# Shaping a minibinder's interface with a pyrophosphokinase

Our target was 2-amino-4-hydroxy-6-hydroxymethyldihydropteridine pyrophosphokinase from Candidatus Venteria ishoeyi: MITTYIGLGSNLNDPVQQLNTAIKHLQQLKHCKFITCSPFYCSTALLAVDNQQAQPDYLNAVVVLETTLSAEDLLLCLQAIEQQQGRQRNGLRWSARTLDLDILLYGETTIDMPHLQVPHPELTQRNFVIYPLYDVAPDLCLPDGAALQYLRQHCETQGIQAY

We began with this 71-residue minibinder: QNFLNKEEEDEIFEEIKDEMIEYIKELDPDFFEELKEIIDDYEEKNEDLIEFIVRLLRLERKIEEKRKRRQ

Here is the predicted structure of the unmutated complex.
């Protein structure tokens, strides 16, 4: 079993329900063991410091799984959950994505493929990833040696609130 | 609750099935037999909608890889 960290994000079509539904799907994935989920974090359009256009409020969380799936097969499972949730009755009336599921980390491996980059490129740059990830893995070190504790201490504190 | 009932699942299944048929028809009809197996397994064996979608995404990846080799 390999420990993997899944980033969850939603800003459309009842984000709380989108995250809760995604968590239930992650709990039922074959070849995976659900370990835990972080608290939810909210960022508002006024609190999101890097957007070029106004965006709806985002909710983010991190789920911890153990898996025997390859990173590519895990990605397919995450994409299938996104497809199903994006096509629920509300999904057909909204944009193509009401839910984002990302592989943040896959054990201690580094993966650099056109469709899959691990560690996720946004991991070290976004408080809405760092905060929930720290909640579930405060002692984590990234494959390049960076300590998550250090990233948490030095990331931007504005524009994010525990939900 | 946020899980789909069977009627909602069937609507999503039919929509995705129709999209995949059009995709294969336009790109590479040789894959219809594999699509048929995936559809039959969902309909006849009561397979999970997530598993159905995973199999279709894997099929789509296979088709895209074949097209890239031809181009």
């Amino acid at each position: 079993m390999i420990t993997t960290y899944i980033g969850l994000g939603s800003n459309l079509n009842d984000p709380v329900q989108q995250l809760n539904t995604a968590i239930k799907h992650l709990q039922q994935l074959k070849h995976c063991k659900f370990i835990t989920c972080s608290p939810f974090y909210c960022s508002t359009a006024l609190l999101a410091v890097d957007n070029q256009q106004a965006q709806p409020d985002y909710l983010n969380a991190v789920v911890v799984l153990e898996t025997t799936l390859s990173a590519e097969d895990l990605l397919l499972c995450l994409q299938a959950i996104e497809q199903q949730q994006g096509r629920q009755r509300n999904g057909l009336r909204w944009s193509a994505r009401t839910l984002d599921l990302d592989i943040l980390l896959y054990g201690e491996t580094t993966i650099d493929m056109p469709h899959l980059q691990v560690p996720h490129p946004e991991l070290t740059q976004r408080n809405f990833v760092i905060y929930p990830l720290y909640d579930v893995a405060p002692d984590l070190c990234l494959p390049d040696g960076a300590a998550l504790q250090y990233l948490r201490q030095h990331c931007e504190t504005q524009g994010i609130q525990a939900y | 609750q946020n899980f789909l009932n069977k009627e909602e699942e069937d609507e999503i299944f039919e929509e995705i099935k129709d999209e995949m048929i059009e995709y294969i028809k336009e790109l590479d009809p040789d894959f219809f037999e594999e699509l048929k197996e995936i559809i039959d397994d969902y309909e006849e064996k009561n397979e999970d909608l997530i598993e159905f979608i995973v199999r279709l995404l894997r099929l789509e990846r296979k088709i895209e890889e074949k097209r890239k080799r031809r181009q």

The site lay mainly along two helical stretches of the target, one bearing Lys24, His25 and Gln28, the other running from Asp73 to Gln88. The binder faced it with its N-terminal loop and helices 1 and 3.

However plausible they sound, these structures and binding effects were all computed, never measured. Each variant was built on the current lead and compared with it. Throughout, changed residues belong to the binder and their contact partners to the target.

## Helix 1 and the N-terminal loop

We start with I16S, in helix 1, where the isoleucine rested against the target's Arg87. This change was computed to be strongly unfavorable. The binder could not be placed reliably, perhaps because a small, polar serine could not cover the hydrocarbon stem of the arginine.

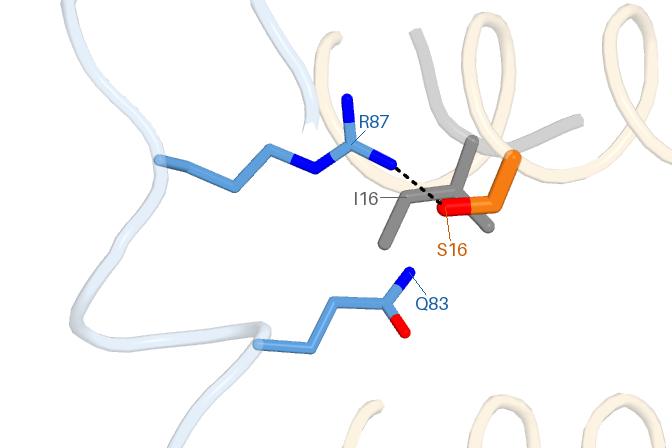
I16S near the target's Gln83 and Arg87, with the old side chain gray, the new one orange and target residues blue. Throughout, dashed lines are the polar contacts of just the one model drawn; a bond that most other predictions lack is treated as absent in the text.

L4Y/I16G replaced Ile16 along with the loop's Leu4, which lay against Gln84 and Gln88. The pair was computed to be highly unfavorable, again with no dependable placement. Glycine removes the side chain and tends to weaken helices, but the tyrosine's share could not be separated.

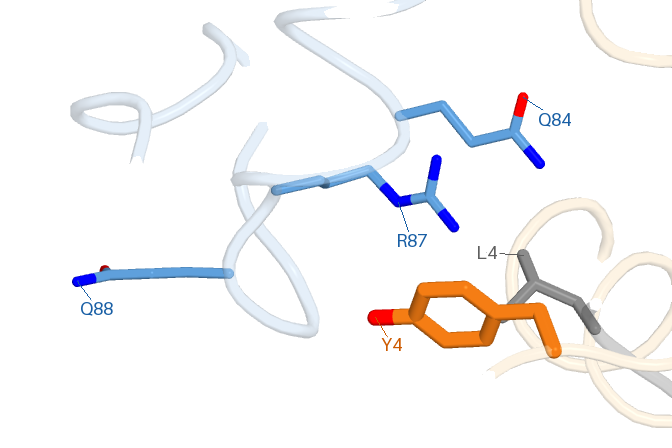
L4Y beside the target's Gln84, Arg87 and Gln88.

L4H/E19I/L49T changed Leu4, the Glu19 that formed a salt bridge with Arg87, and Leu49 of helix 3, which touched Gln84. Together they were computed to be very unfavorable. The binding mode became uncertain, possibly through losing both a charge pair and nonpolar contact.

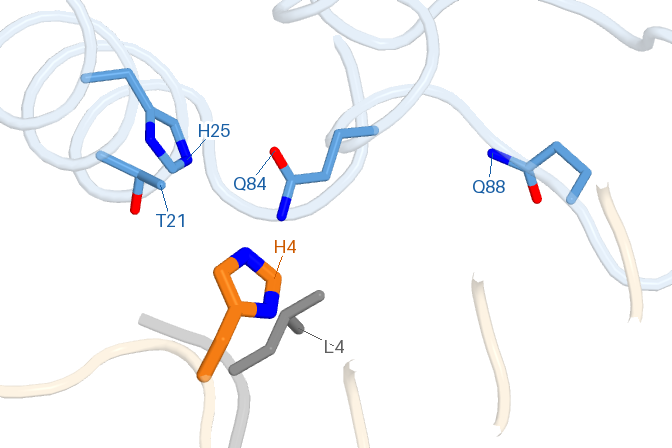
L4H with the target's Thr21, His25, Gln84 and Gln88.

In N2D/E19Q, the loop asparagine had hydrogen-bonded to Gln17, and the glutamate had paired with Arg87. The computed effect was strongly unfavorable. Neither replacement kept a stable contact, while the binder's Ile16 left Arg87 and its Arg61 left Leu76. Neutralizing position 19 may have helped loosen the interface.

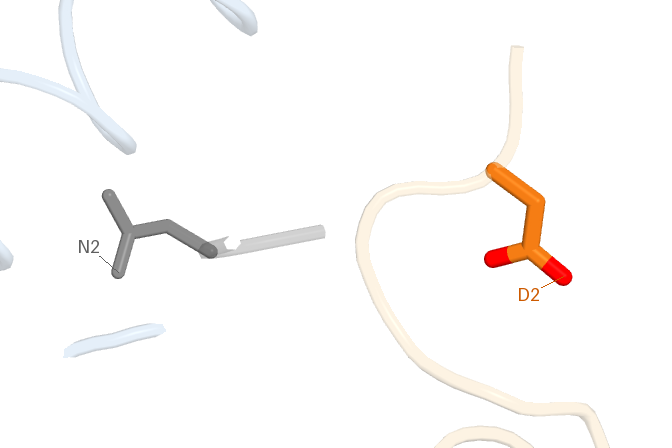
N2D, with the old binder overlaid on the new pose and no target residue near enough to draw.

## Helix 3 and the central target helix

R61N replaced a helix 3 arginine that paired with Glu72 and leaned on Leu76. It was computed to be about neutral, and we kept the starting design. The asparagine only grazed Leu76, suggesting that this peripheral salt bridge contributed little.

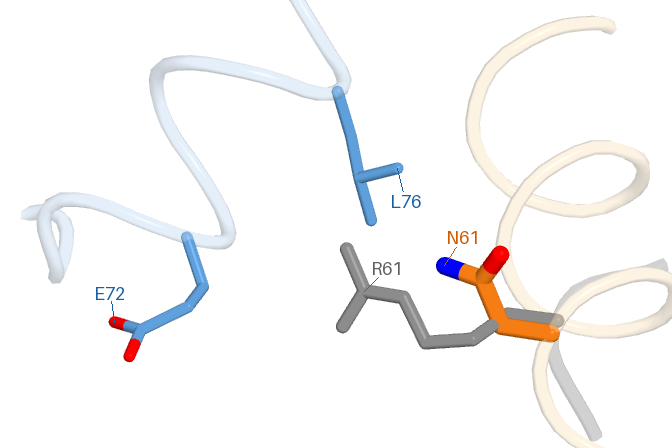
R61N near the target's Glu72 and Leu76.

E11D/I50Y/R61L changed that same arginine, a helix 1 glutamate with no lasting contact, and Ile50, which sat against Ala80, Ile81 and Gln84. The combination was computed to be highly unfavorable. No trustworthy pose emerged; tyrosine may have crowded the center, though it was not tested alone.

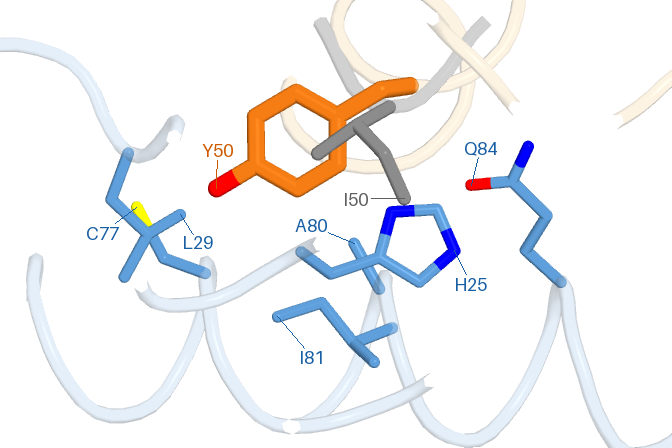
I50Y among the target's His25, Leu29, Ala80, Ile81 and Gln84.

I50L exchanged that isoleucine for its isomer. This was computed to be favorable and became the current lead. Leucine retained Ala80 and Ile81 but gave up Gln84, and the binder's Arg61 lost its bridge to Glu72. The contacts did not explain the gain, though leucine's greater preference for helices might.

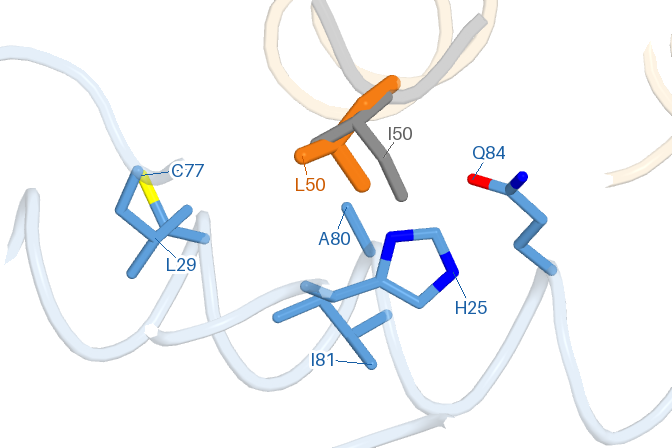
I50L among the target's Cys77, Ala80, Ile81 and Gln84.

E19D/I53F shortened the acid paired with Arg87 and enlarged a helix 3 residue lying across Ala80, Gln83 and Gln84. The result was computed to be strongly unfavorable. Phenylalanine reached the same three partners, but aspartate held none, so the missing salt bridge may have contributed.

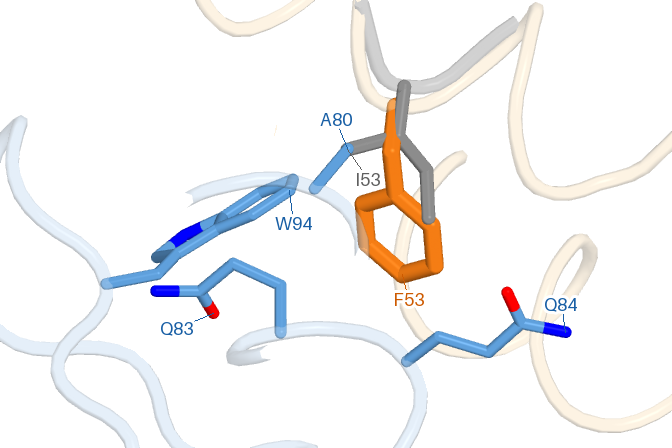
I53F with the target's Ala80, Gln83, Gln84 and Trp94.

## Around the target's Arg87 and His25

I16Y put an aromatic ring in place of the isoleucine against Arg87. It was computed to be very unfavorable. Yet tyrosine touched Arg87 and Arg93 and hydrogen-bonded to Gln83. Extra contacts did not ensure a better fit, and this position probably needed isoleucine's compact shape.

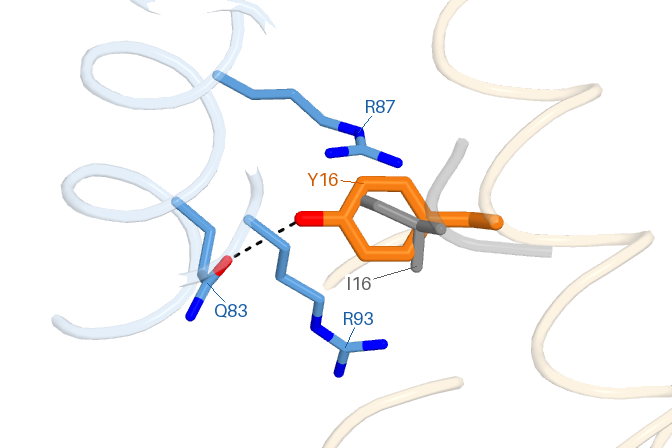
I16Y beside the target's Gln83, Arg87 and Arg93.

I16A/L50M changed Ile16 together with the leucine on Ala80 and Ile81. Here the computed effect was highly unfavorable. Methionine preserved both partners, whereas alanine scarcely reached Arg87 and the binder's Glu15 lost its salt bridge to it. That pointed, tentatively, to position 16.

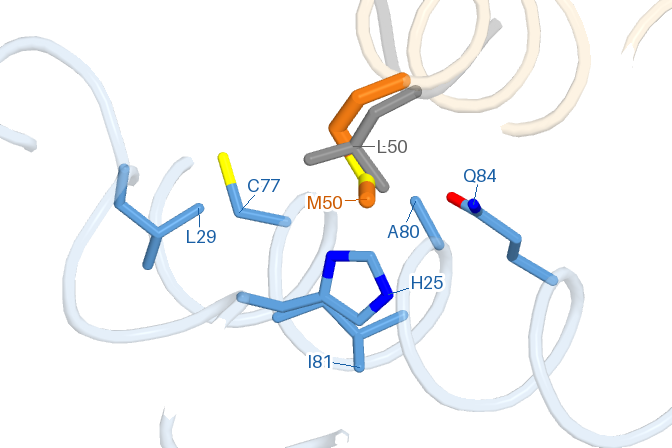
L50M among the target's Leu29, Cys77, Ala80 and Ile81.

Q1S/F3I/L4Y rebuilt the loop, where Gln1 brushed Gln17, Phe3 lay on His25 and Gln28, and Leu4 met Gln84 and Gln88. The set was computed to be favorable, and all three changes joined Leu50 in the current lead.

Ser1 made a backbone hydrogen bond with Gln28, and Ile3 contacted Lys24, His25 and Gln28. Tyr4 lay against His25 and Gln84 and hydrogen-bonded to the histidine. A ring with a hydroxyl plausibly suited this polar junction between target helices, although no single change could claim the credit.

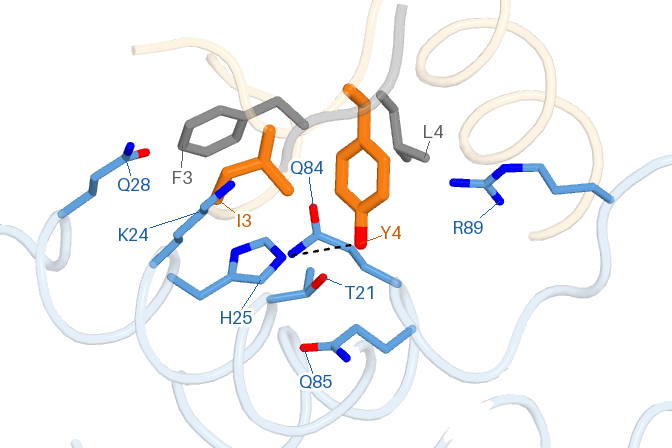
F3I/L4Y with the target's Lys24, His25, Gln28 and Gln84.

## Around the target's Ala80

I53L moved the branch point of a side chain now touching Ala80 and Gln84. The change was computed to be unfavorable. Leucine kept both partners, so the contacts offered no explanation; perhaps isoleucine fitted more snugly.

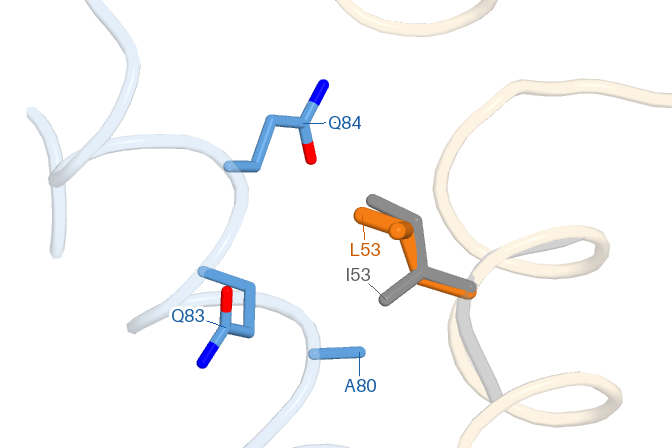
I53L beside the target's Ala80, Gln83 and Gln84.

E19D/L57F altered the Arg87 salt bridge and the helix 3 leucine covering Gln79 and Ala80. This pair was computed to be unfavorable. Phenylalanine added Gln83, but aspartate lost Arg87 and merely skimmed Leu92. Either the ring's bulk or the broken bridge could have been responsible.

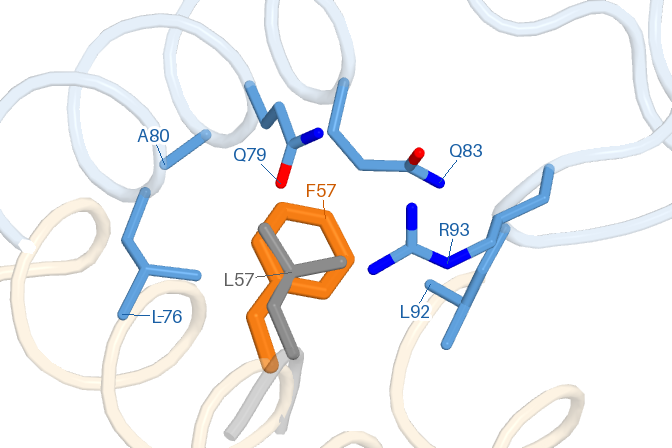
L57F with the target's Leu76, Gln79, Ala80 and Gln83.

L50E introduced a charge where leucine now rested on Ala80. The computed effect was roughly neutral, so leucine stayed. Glutamate made only glancing contact with His25, Leu29, Ala80, Ile81 and Gln84, suggesting that its charged tip could escape burial.

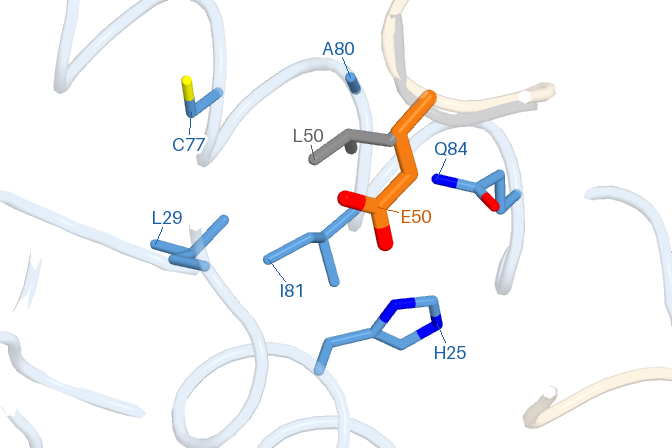
L50E among the target's His25, Leu29, Ala80, Ile81 and Gln84.

V54L added a carbon to the helix 3 valine seated on Leu76 and Cys77. It was computed to be strongly unfavorable. Leucine kept those contacts and reached Ala80 too, but in so close a space it may have wedged the helices apart.

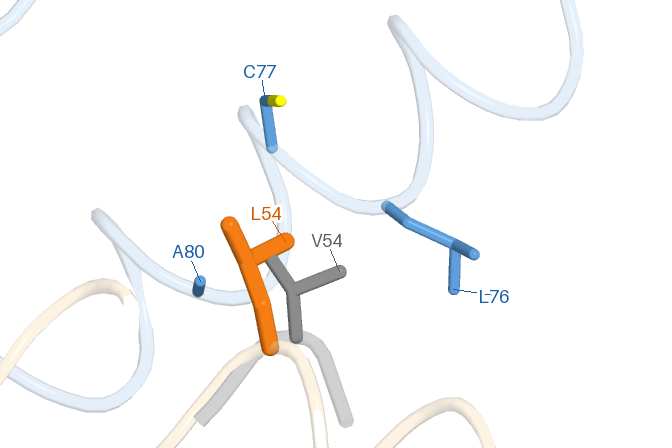
V54L against the target's Leu76, Cys77 and Ala80.

L50H/I53F placed rings at two positions touching Ala80, the second also touching Gln84. The variant was computed to be unfavorable. Histidine hydrogen-bonded to the backbone of Cys77 and contacted Cys77, Ala80 and Gln84; phenylalanine added Gln83, and the binder's Arg61 regained Leu76. Crowding may have outweighed these gains.

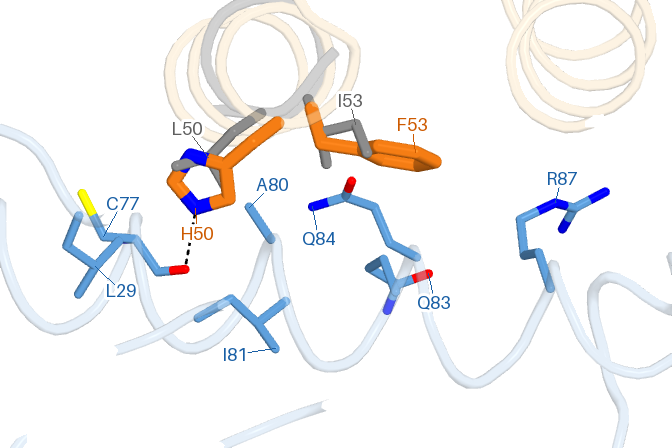
L50H/I53F with the target's Cys77, Ala80, Gln83 and Gln84.

## From the target's Asp73 to Gln88

I12E/I16M/R58Y replaced two helix 1 isoleucines against Arg87, plus the helix 3 arginine that paired with Asp73 and touched Leu76. The trio was computed to be very unfavorable. The pose became unreliable, perhaps because contacts at both ends of the site were disturbed together.

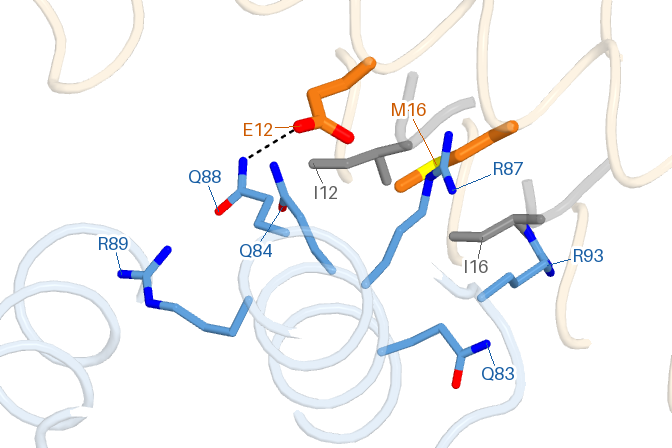
I16M and I12E near the target's Gln83, Gln84, Arg87 and Gln88.

E15S/E19D shortened two helix 1 glutamates, both salt-bridged to Arg87. These changes were computed to be favorable and were carried into the current lead. Ser15 formed hydrogen bonds with Arg87, including one involving backbone, and this time Asp19 held the salt bridge. Since aspartate had lost that bridge alongside Glu15, serine may have made room for it or eased repulsion between the acids.

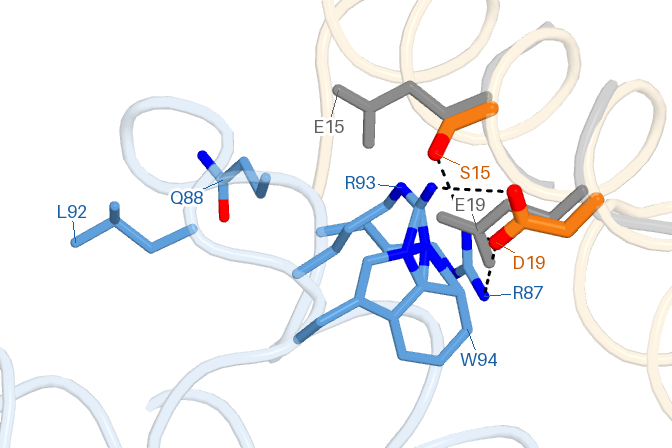
E15S/E19D with the target's Arg87, Gln88, Arg93 and Trp94.

I12R/I16L/R58I changed Ile12, now against Gln84 and Gln88, Ile16 on Arg87, and Arg58 on Asp73 and Leu76. They were computed to be highly unfavorable. No convincing placement was found. A positive charge near Arg87, altered shape at position 16 or the removed salt bridge could each have contributed.

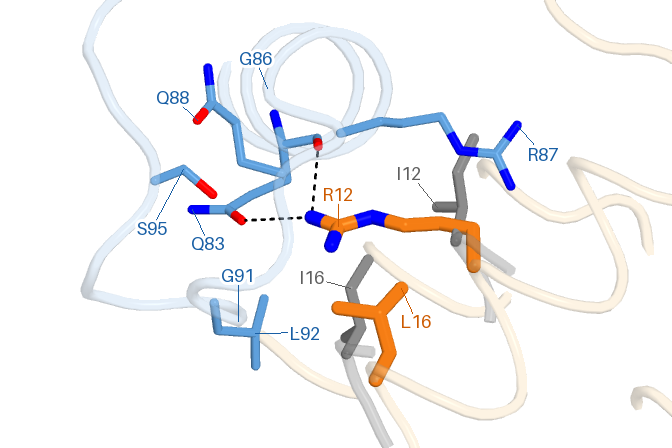
I12R/I16L near the target's Gln83, Arg87, Gln88 and Leu92.

## The whole interface

The best design carried Q1S/F3I/L4Y/E15S/E19D/I50L and was computed to be far more favorable than the start: SNIYNKEEEDEIFESIKDDMIEYIKELDPDFFEELKEIIDDYEEKNEDLLEFIVRLLRLERKIEEKRKRRQ

Its interface was predicted with confidence and also included a salt bridge from the binder's Asp48 to the target's Lys30.

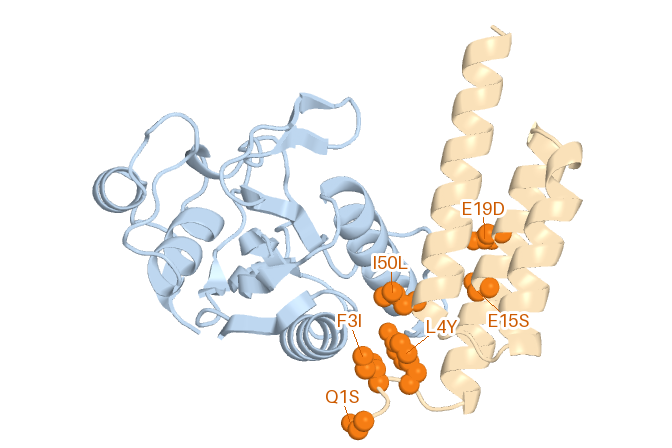
The final complex, with the target pale blue, the binder pale orange and side chains differing from the start as orange spheres.

So what did this target want? The predictions favored modestly sized aliphatic side chains along its central helix, with the binder's Ile53 and Leu57 over Ala80 and Val54 against Leu76 and Cys77. Position 50 preferred leucine to isoleucine but tolerated glutamate. Around the target's Arg87, they favored the binder's Ile16 for nonpolar cover, with Ser15 and Asp19 together supplying hydrogen bonds and a negative charge.

At the edges, they favored the binder's Ser1, Ile3 and Tyr4 as a set along the target's Lys24, His25 and Gln28. The binder's Ile12 and Arg58 remained, though neither was tested alone, while its Arg61 seemed dispensable.

The predictions argued against replacing Ile16, enlarging Val54, or even swapping Ile53 for leucine. Variants with new rings in helix 3, or without the salt bridge from position 19, also fared poorly, though always with several changes at once. On this surface, fit appeared to matter more than added contacts.